Engineer: The target is a bacterial GDP-mannose pyrophosphatase: MKINTVKKITDCKYLNLFSICYNDRVNHEKQWIFASRSERLNPFEQDYTKPNAVVIVPYHIQEKKLVVIKEFRVAIGGYQYGFPAGLVDKDESVEQAGKRELFEETGLTATKILKKSPVVFSSSGMTDESVSMMFVECKGHPTNSFNEASEDIEVMMLSRKQASDIICDNKIKFDVKLWIVLNTFASQGII

The starting design is a 64-residue minibinder: SSLQKAIEKLQELIKEAEENGGDEEELQNLQFLLAMMSNFLSANGDDDDDDEEELVKKFFKLFY

Predicted structure:
């Protein structure tokens, strides 16, 4: 497959639709439309070394527990287990954003950055939004008092045993990033 | 707003595709994106405390 053209088909300040013309494997012309926050006429010219968002994988050092959130997701009709996440602001590093978002969503303070993923994509079938996963040690007492009224988020801390108990539970809706990390934590005790 | 204008454009494109017998896969792409944006705006668009930039940021938070 090869992309032939990219056109911005709306002219708005914060979000635009883009039309991609490409040829499929049998050389038929196809069109795909997606939404992007890109300010460029061609969003494929963006710097893919800088993510749009950070996902924080927090390990509570004193409790020896993985910090997760349970968030209502309308599209799956229920609560999903996932990680704290948020946008990286224009003048903010990934590390600054990750520490800020962790505190805002959970009340916890990052104390040490263990590792950070490269830029990865979680929904590339629908959007070019990208993330970096930031693995941290943290401290404090979790709270959701800083959440917005439109957010339905519960902060949980899971022991290794609790992770093992739920990892194959078919009644729980897991985010894919969360499940992979949780499975490693359940089996190895590390993030 | 940017989301409202995107919705309007999608509705226009869907109408054109239905009238002209457009490719079914392309039509499904348009319909899916329209539904996602419309549902998001309906659930979130009346918050008086949110500006347009913050609303768009909330929309993209759905993907991570």
């Amino acid at each position: 497959m090869k992309i032939n053209t990219v056109k911005k088909i709306t002219d708005c300040k914060y979000l635009n639709l883009f039309s991609i013309c490409y040829n499929d494997r049998v050389n038929h012309e196809k069109q795909w439309i997606f939404a992007s926050r890109s300010e460029r006429l061609n969003p494929f010219e963006q710097d893919y070394t800088k993510p749009n968002a950070v996902v924080i994988v927090p390990y509570h050092i004193q409790e020896k527990k993985l910090v997760v959130i349970k968030e209502f997701r309308v599209a799956i009709g229920g609560y999903q287990y996932g990680f704290p996440a948020g946008l990286v602001d224009k003048d903010e590093s990934v590390e600054q954003a990750g520490k800020r978002e962790l505190f805002e969503e959970t009340g916890l303070t990052a104390t040490k950055i263990l590792k950070k993923s490269p830029v990865v994509f979680s929904s590339s079938g629908m959007t070019d939004e990208s993330v970096s996963m930031m693995f941290v040690e943290c401290k404090g007492h979790p709270t959701n008092s800083f959440n917005e009224a439109s957010e339905d988020i519960e902060v949980m801390m899971l022991s290794r045993k609790q992770a093992s108990d739920i990892i194959c539970d078919n009644k729980i809706k897991f985010d894919v990033k969360l499940w992979i990390v949780l499975n490693t934590f359940a089996s190895q005790g590390i993030i | 707003s940017s989301l409202q204008k995107a919705i309007e454009k999608l509705q226009e494109l869907i109408k054109e595709a239905e009238e002209n017998g457009g490719d079914e896969e392309e039509l499904q792409n348009l319909q899916f994106l329209l539904a996602m944006m419309s549902n998001f705006l309906s659930a979130n668009g009346d918050d008086d405390d949110d500006d347009e930039e913050e609303l768009v940021k909330k929309f993209f938070k759905l993907f991570y």

Where does it sit?

Analyst: Binder helix 1 lies against target C12, L15 and L17. Helix 2 follows the target strand from Q31 to I33 and reaches M126. Helix 3 runs from target Y14 and L15 toward a charged region around E105. All structures and outcomes here are computed predictions, with no binding measurements behind them.

Engineer: Binder K9 rests against target T10 and L17. Give me a call on K9Y: keep, cut, or indifferent?

Analyst: Cut; predicted binding worsens. Tyrosine retains both contacts and adds target I9, so the contacts don't explain the loss. A rigid ring may fit this spot poorly.

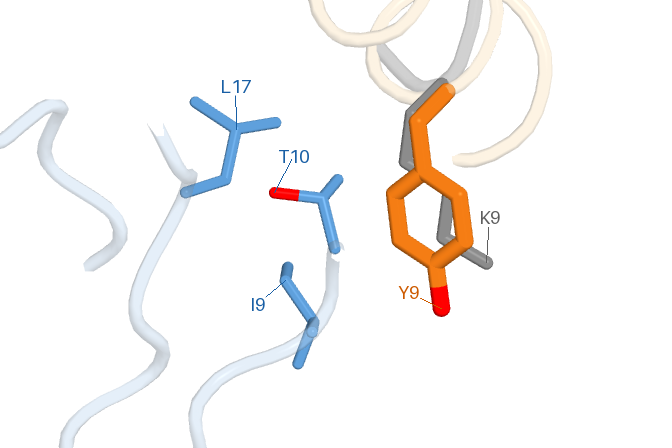
K9Y beside target I9, T10 and L17, with the old side chain gray, the new one orange and target residues blue. Dashes in these pictures mark polar contacts in a single prediction; a bond that most other predictions lack is treated as absent in the text.

Engineer: Binder F60 nestles among target L15, A35, S36, R37 and E129. What does F60E do to affinity?

Analyst: It lowers predicted affinity sharply, and the variant has no reliable placement. Swapping a large nonpolar ring for a carboxylate probably sacrifices packing and puts a charge where water cannot easily stabilize it.

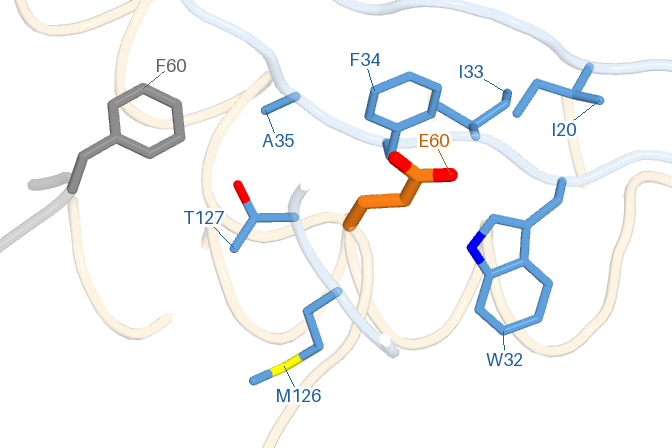
F60E laid onto the earlier design's pose, with target residues including W32, I33, F34, A35 and M126.

Engineer: Binder D47, in a loop, only grazes target S150. Would the D47E variant bind less well than the current lead?

Analyst: No, it is predicted to bind about as well, so the starting design stays. The longer acid finds no lasting partner, suggesting that this position contributes little to the interface.

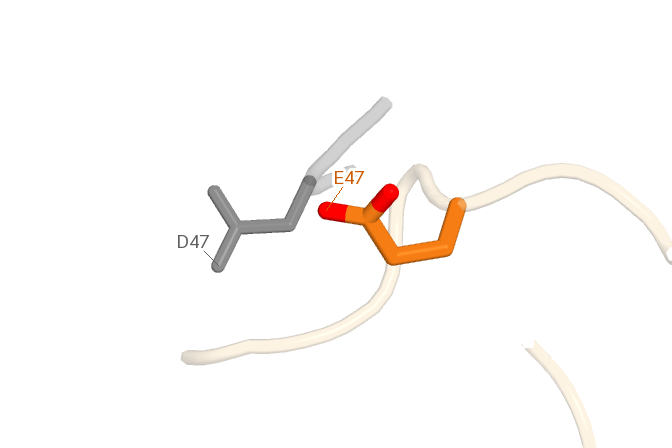
D47E with the old binder laid onto the new pose and no target residue near enough to draw.

Engineer: Binder S2 touches target C12 and L15 and hydrogen-bonds to the backbone of Y14. Is S2D a good or bad idea for binding?

Analyst: Good idea; predicted affinity rises, and this becomes the current lead. Aspartate stays against target C12 and hydrogen-bonds to the backbone of K13, Y14 and L15. A carboxylate can accept bonds from several backbone NH groups, which likely outweighs binder F63 losing its bond to target S123.

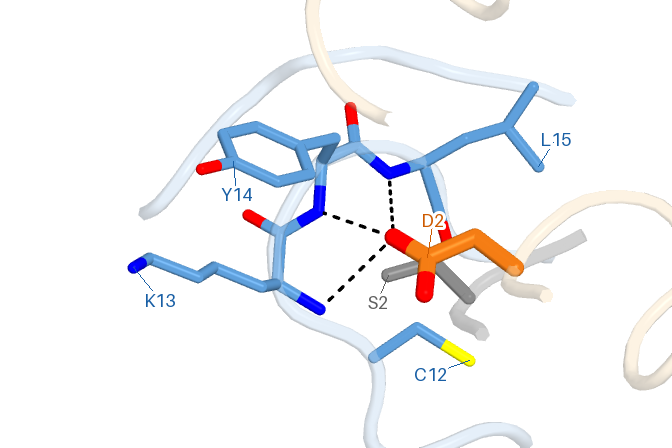
S2D with target C12, K13, Y14 and L15.

Engineer: Binder M37, in helix 2, leans on target L15. Keep, cut, or indifferent on M37F?

Analyst: Indifferent; modelled binding is flat, so methionine stays. The ring reaches target L15 and L17, and the backbone of binder L62 gains a hydrogen bond to target R73. Extra contacts alone need not improve a design.

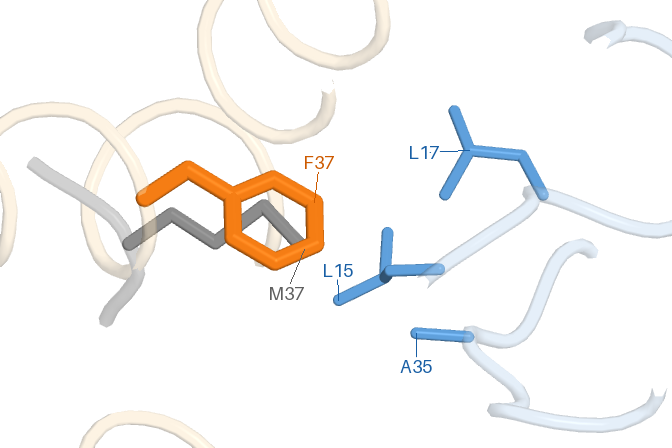
M37F with target L15, L17 and A35.

Engineer: Binder L30 contacts target I33, and binder E53 contacts target Y14. What do L30K and E53M together do to affinity?

Analyst: Nothing meaningful; predicted affinity holds steady, and neither is adopted. Both contacts survive, the lysine hydrogen-bonds to target Q31, and binder Y64 reaches target E129. The long side chains may simply supply similar packing.

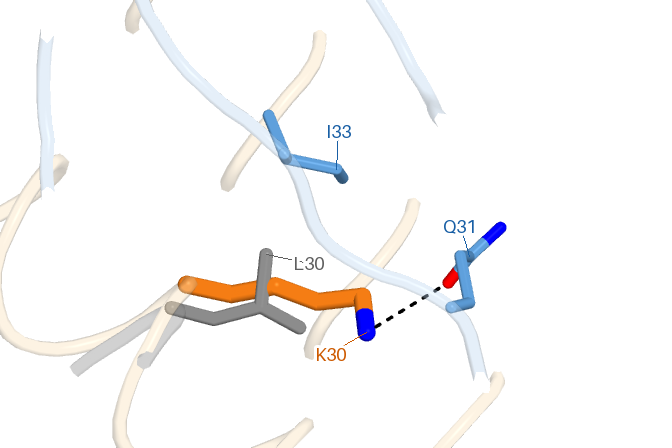
L30K with target Q31 and I33.

Engineer: Binder E52 lies against target Y14, while binder F60 fills the pocket between target L15 and E129. Would a design with E52H and F60L bind less well than the current lead?

Analyst: Yes, far less well in the prediction. Histidine still meets target Y14. Leucine keeps target L15, R37 and E129 but misses A35 and S36, and binder M36 loses target M126. An underfilled pocket is plausible, though the two edits' effects cannot be separated.

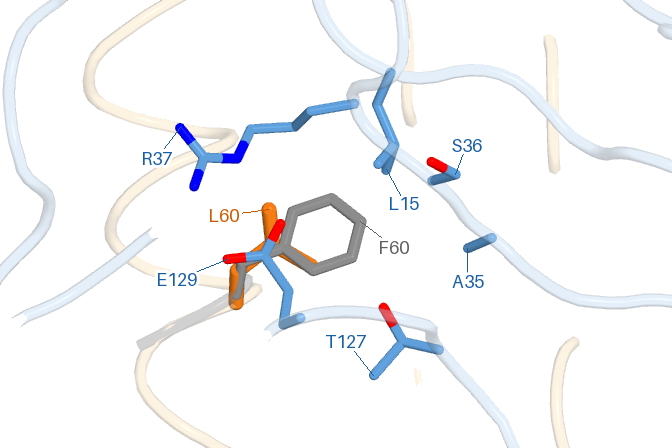
F60L with target L15, A35, S36, R37, T127 and E129.

Engineer: Binder L33, in helix 2, only brushes target L17, I33 and F34 in the current lead. Is L33K a good or bad idea?

Analyst: Bad idea; predicted binding drops steeply, and the binder's position becomes uncertain. Those neighbors are all hydrophobic, so lysine would probably shed water with no partner to compensate its charge.

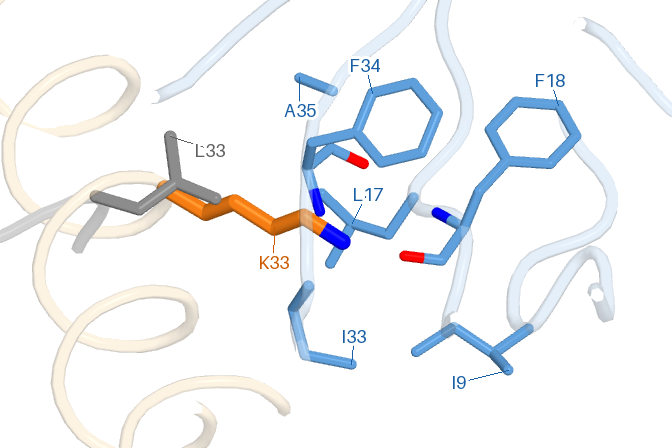
L33K laid onto the earlier design's pose, with target residues including L17, I33 and F34.

Engineer: Binder K61 forms salt bridges with target E105 and E151, and its backbone hydrogen-bonds to target R73, which binder L62 skims. What's your call on K61R with L62E?

Analyst: Keep; predicted binding improves greatly, and both join the current lead. Arginine bridges to target E71 and E105, retains the R73 bond and adds one to the backbone of A85, though it sits near R73's like charge. Glutamate lies against target R73 and V74, bonding to the V74 backbone. Elsewhere, binder Y64 gains target E129, while binder V56 and F60 lose target R37 and A35, respectively. The richer polar network probably explains the gain, but neither edit can take sole credit.

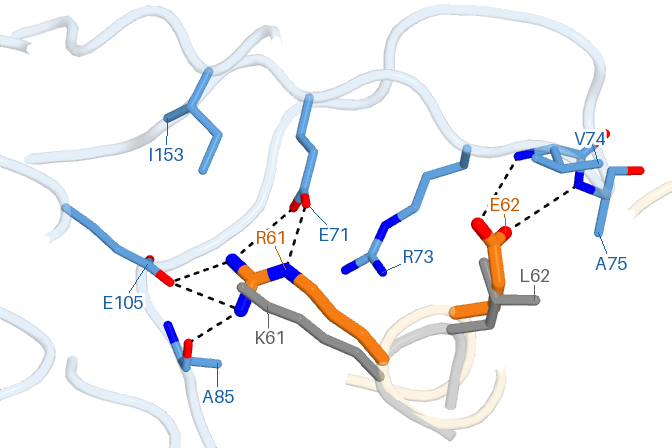
K61R and L62E with target residues including E71, R73, V74, A85 and E105.

Engineer: Binder M36, in helix 2, presses against target M126. What does M36V do to affinity?

Analyst: It lowers computed affinity. Valine hardly reaches target M126, and binder E62 loses its packing with target R73, although binder Y64 gains target G86. Valine is likely too short, and its branched shape is also less suited to a helix.

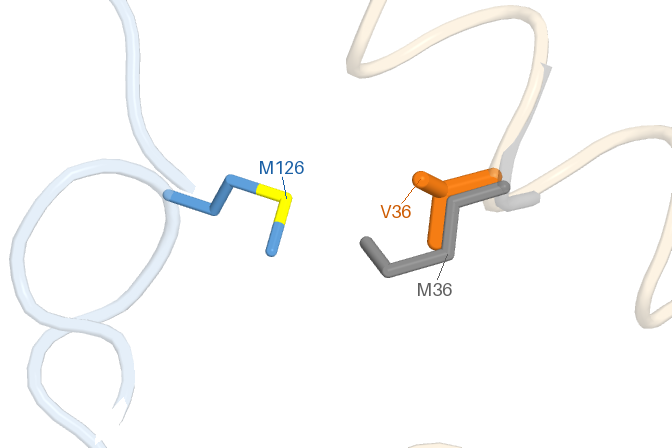
M36V with target M126.

Engineer: Binder D2 touches target C12 and Y14 and bonds to the backbone from K13 to L15. Would D2G bind less well than the current lead?

Analyst: Yes, it is expected to bind much less well. Glycine loses those hydrogen bonds and merely grazes target C12 and L15, while binder K9 loses target L17. This supports the idea that the carboxylate anchors helix 1.

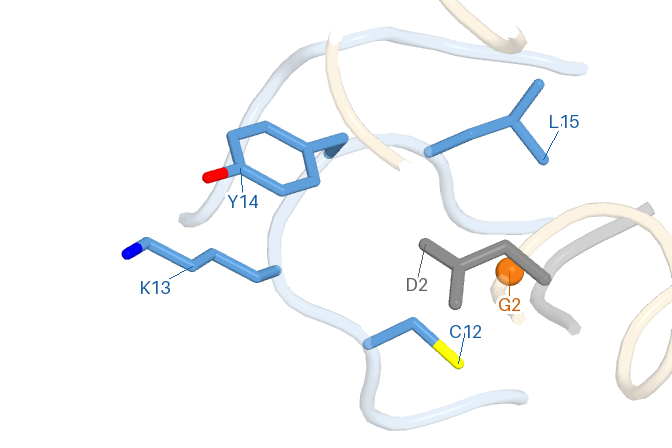
D2G with target C12, K13, Y14 and L15.

Engineer: Binder L33 now sits against target I33 and M126. Is L33V a good or bad idea?

Analyst: Bad idea; modelled binding falls sharply. Valine keeps only a faint contact with target I33, and binder K9 loses target L17. Together with L33K, this suggests the position needs both nonpolar character and reach.

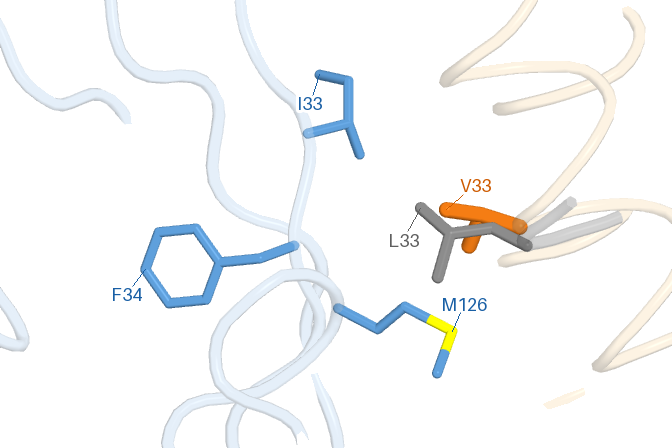
L33V with target I33, F34 and M126.

Engineer: Binder L13 lightly touches target I9 and I33, and binder F59 rests on target L15. Keep, cut, or indifferent on L13T with F59S?

Analyst: Cut; predicted binding is far worse, with no dependable arrangement of the complex. Both edits replace hydrophobic side chains with smaller polar ones, which could weaken the interface or the binder's own core. Either or both may be responsible.

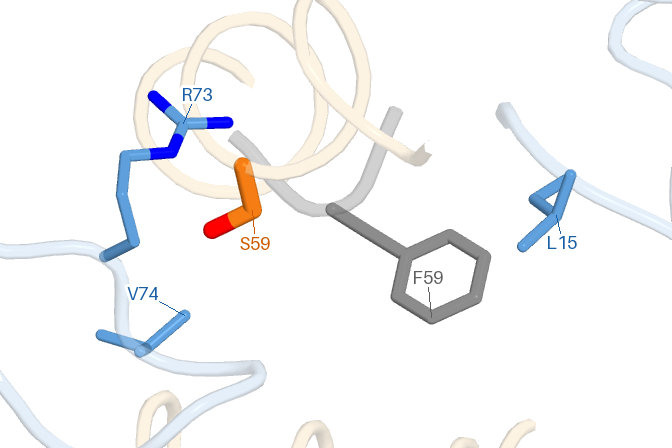
F59S with target L15, R73 and V74.

Engineer: Binder K9 now spans target I9, T10 and L17. What does K9V do to affinity?

Analyst: Nothing meaningful in the prediction, so lysine stays. Valine retains target T10 and L17, and binder Y64 gains a hydrogen bond to target R37. The positive charge seems dispensable, so tyrosine's earlier problem was more likely its shape.

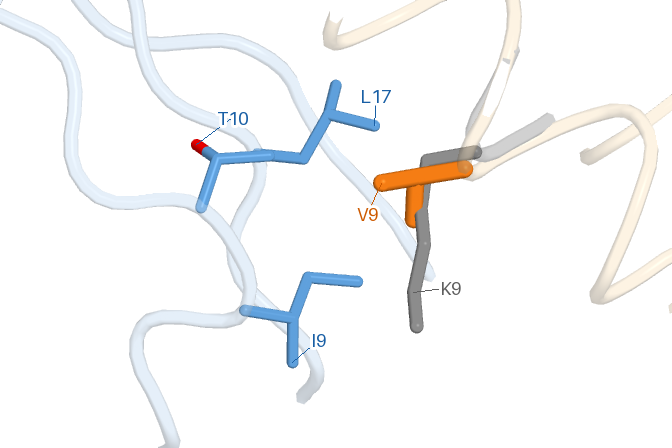
K9V with target I9, T10 and L17.

Engineer: Binder A6, in helix 1, sits against target L17. Would A6L bind less well than the current lead?

Analyst: Yes, predicted binding is much weaker. Leucine touches target T10, C12, L15, N16 and L17. Helix 3 contacts change too: binder V56, K57 and K58 gain target R37, D89 and S150, respectively, while binder F60 loses target S36. The added contacts don't explain the drop, but crowding a snug spot may shift the whole binder.

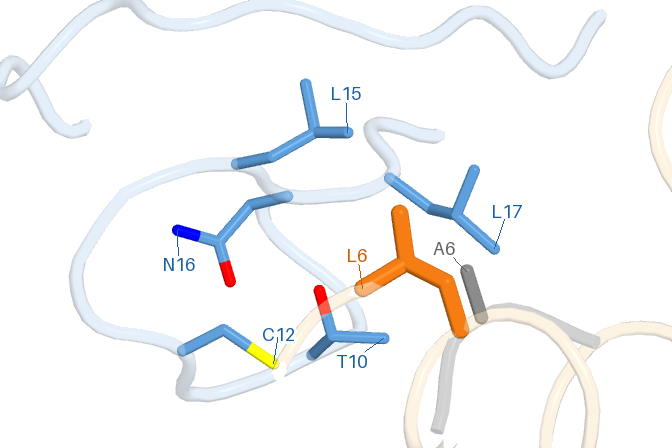
A6L with target T10, C12, L15, N16 and L17.

Engineer: Binder E26, early in helix 2, contacts target Q31. Is E26F a good or bad idea?

Analyst: Good idea; computed affinity rises, making this the current lead. Phenylalanine extends across target Q31, W32 and I33. Its broad ring probably covers this largely nonpolar stretch better than a charged side chain can.

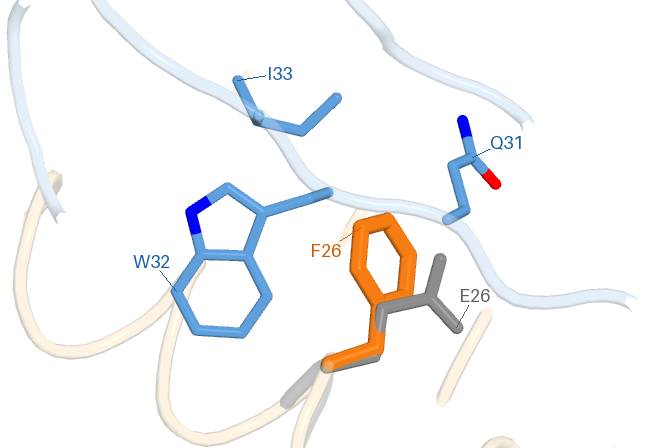
E26F with target Q31, W32 and I33.

Engineer: Binder E25 lies against target W32. Keep, cut, or indifferent on E25D?

Analyst: Indifferent; predicted binding is flat, and glutamate stays. The shorter aspartate scarcely reaches target W32, suggesting that this particular contact contributes little.

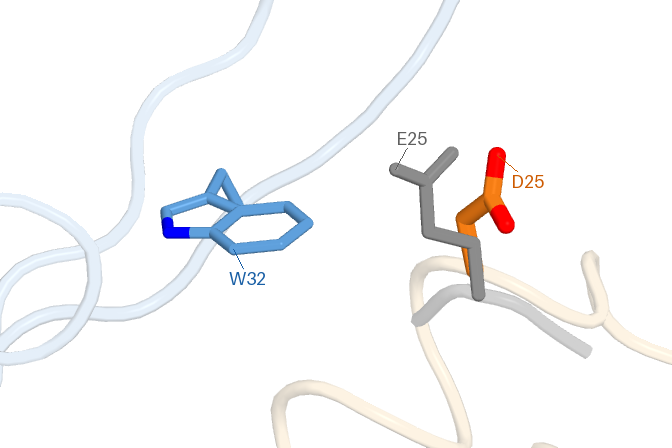
E25D with target W32.

Engineer: Which design is best overall?

Analyst: The one carrying S2D, E26F, K61R and L62E. It has a confidently modelled interface and is predicted to bind far better than the start: SDLQKAIEKLQELIKEAEENGGDEEFLQNLQFLLAMMSNFLSANGDDDDDDEEELVKKFFREFY

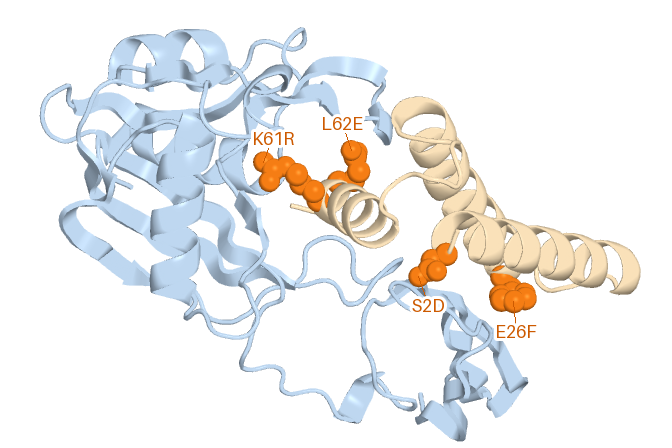
The final complex, with the target pale blue, the binder pale orange and the side chains changed from the start as orange spheres.

Engineer: What does this target want from a binder?

Analyst: The predictions favor polar anchors near both ends of the binder. Aspartate at position 2 engages the target backbone from K13 to L15. Binder R61 and E62, supported only as a pair, meet target E71 and E105 and the backbone of V74 and A85.

Between those anchors, they favor nonpolar side chains sized to fit: binder F26 over the target's Q31 to I33 strand, binder L33 and M36 reaching target M126, binder F60 in the pocket beside target L15 and R37, and a small binder A6 against target L17. Binder L13 and F59 also look worth preserving, though that evidence is joint.

They argue against charge at binder positions 33 and 60, shortening 33 or 36, removing the side chain at 2, enlarging 6, or placing tyrosine at 9. Binder positions 25, 30, 37, 47 and 53 tolerate the edits tried without predicted gain. Matching each spot's shape and chemistry appears to matter more than adding contacts.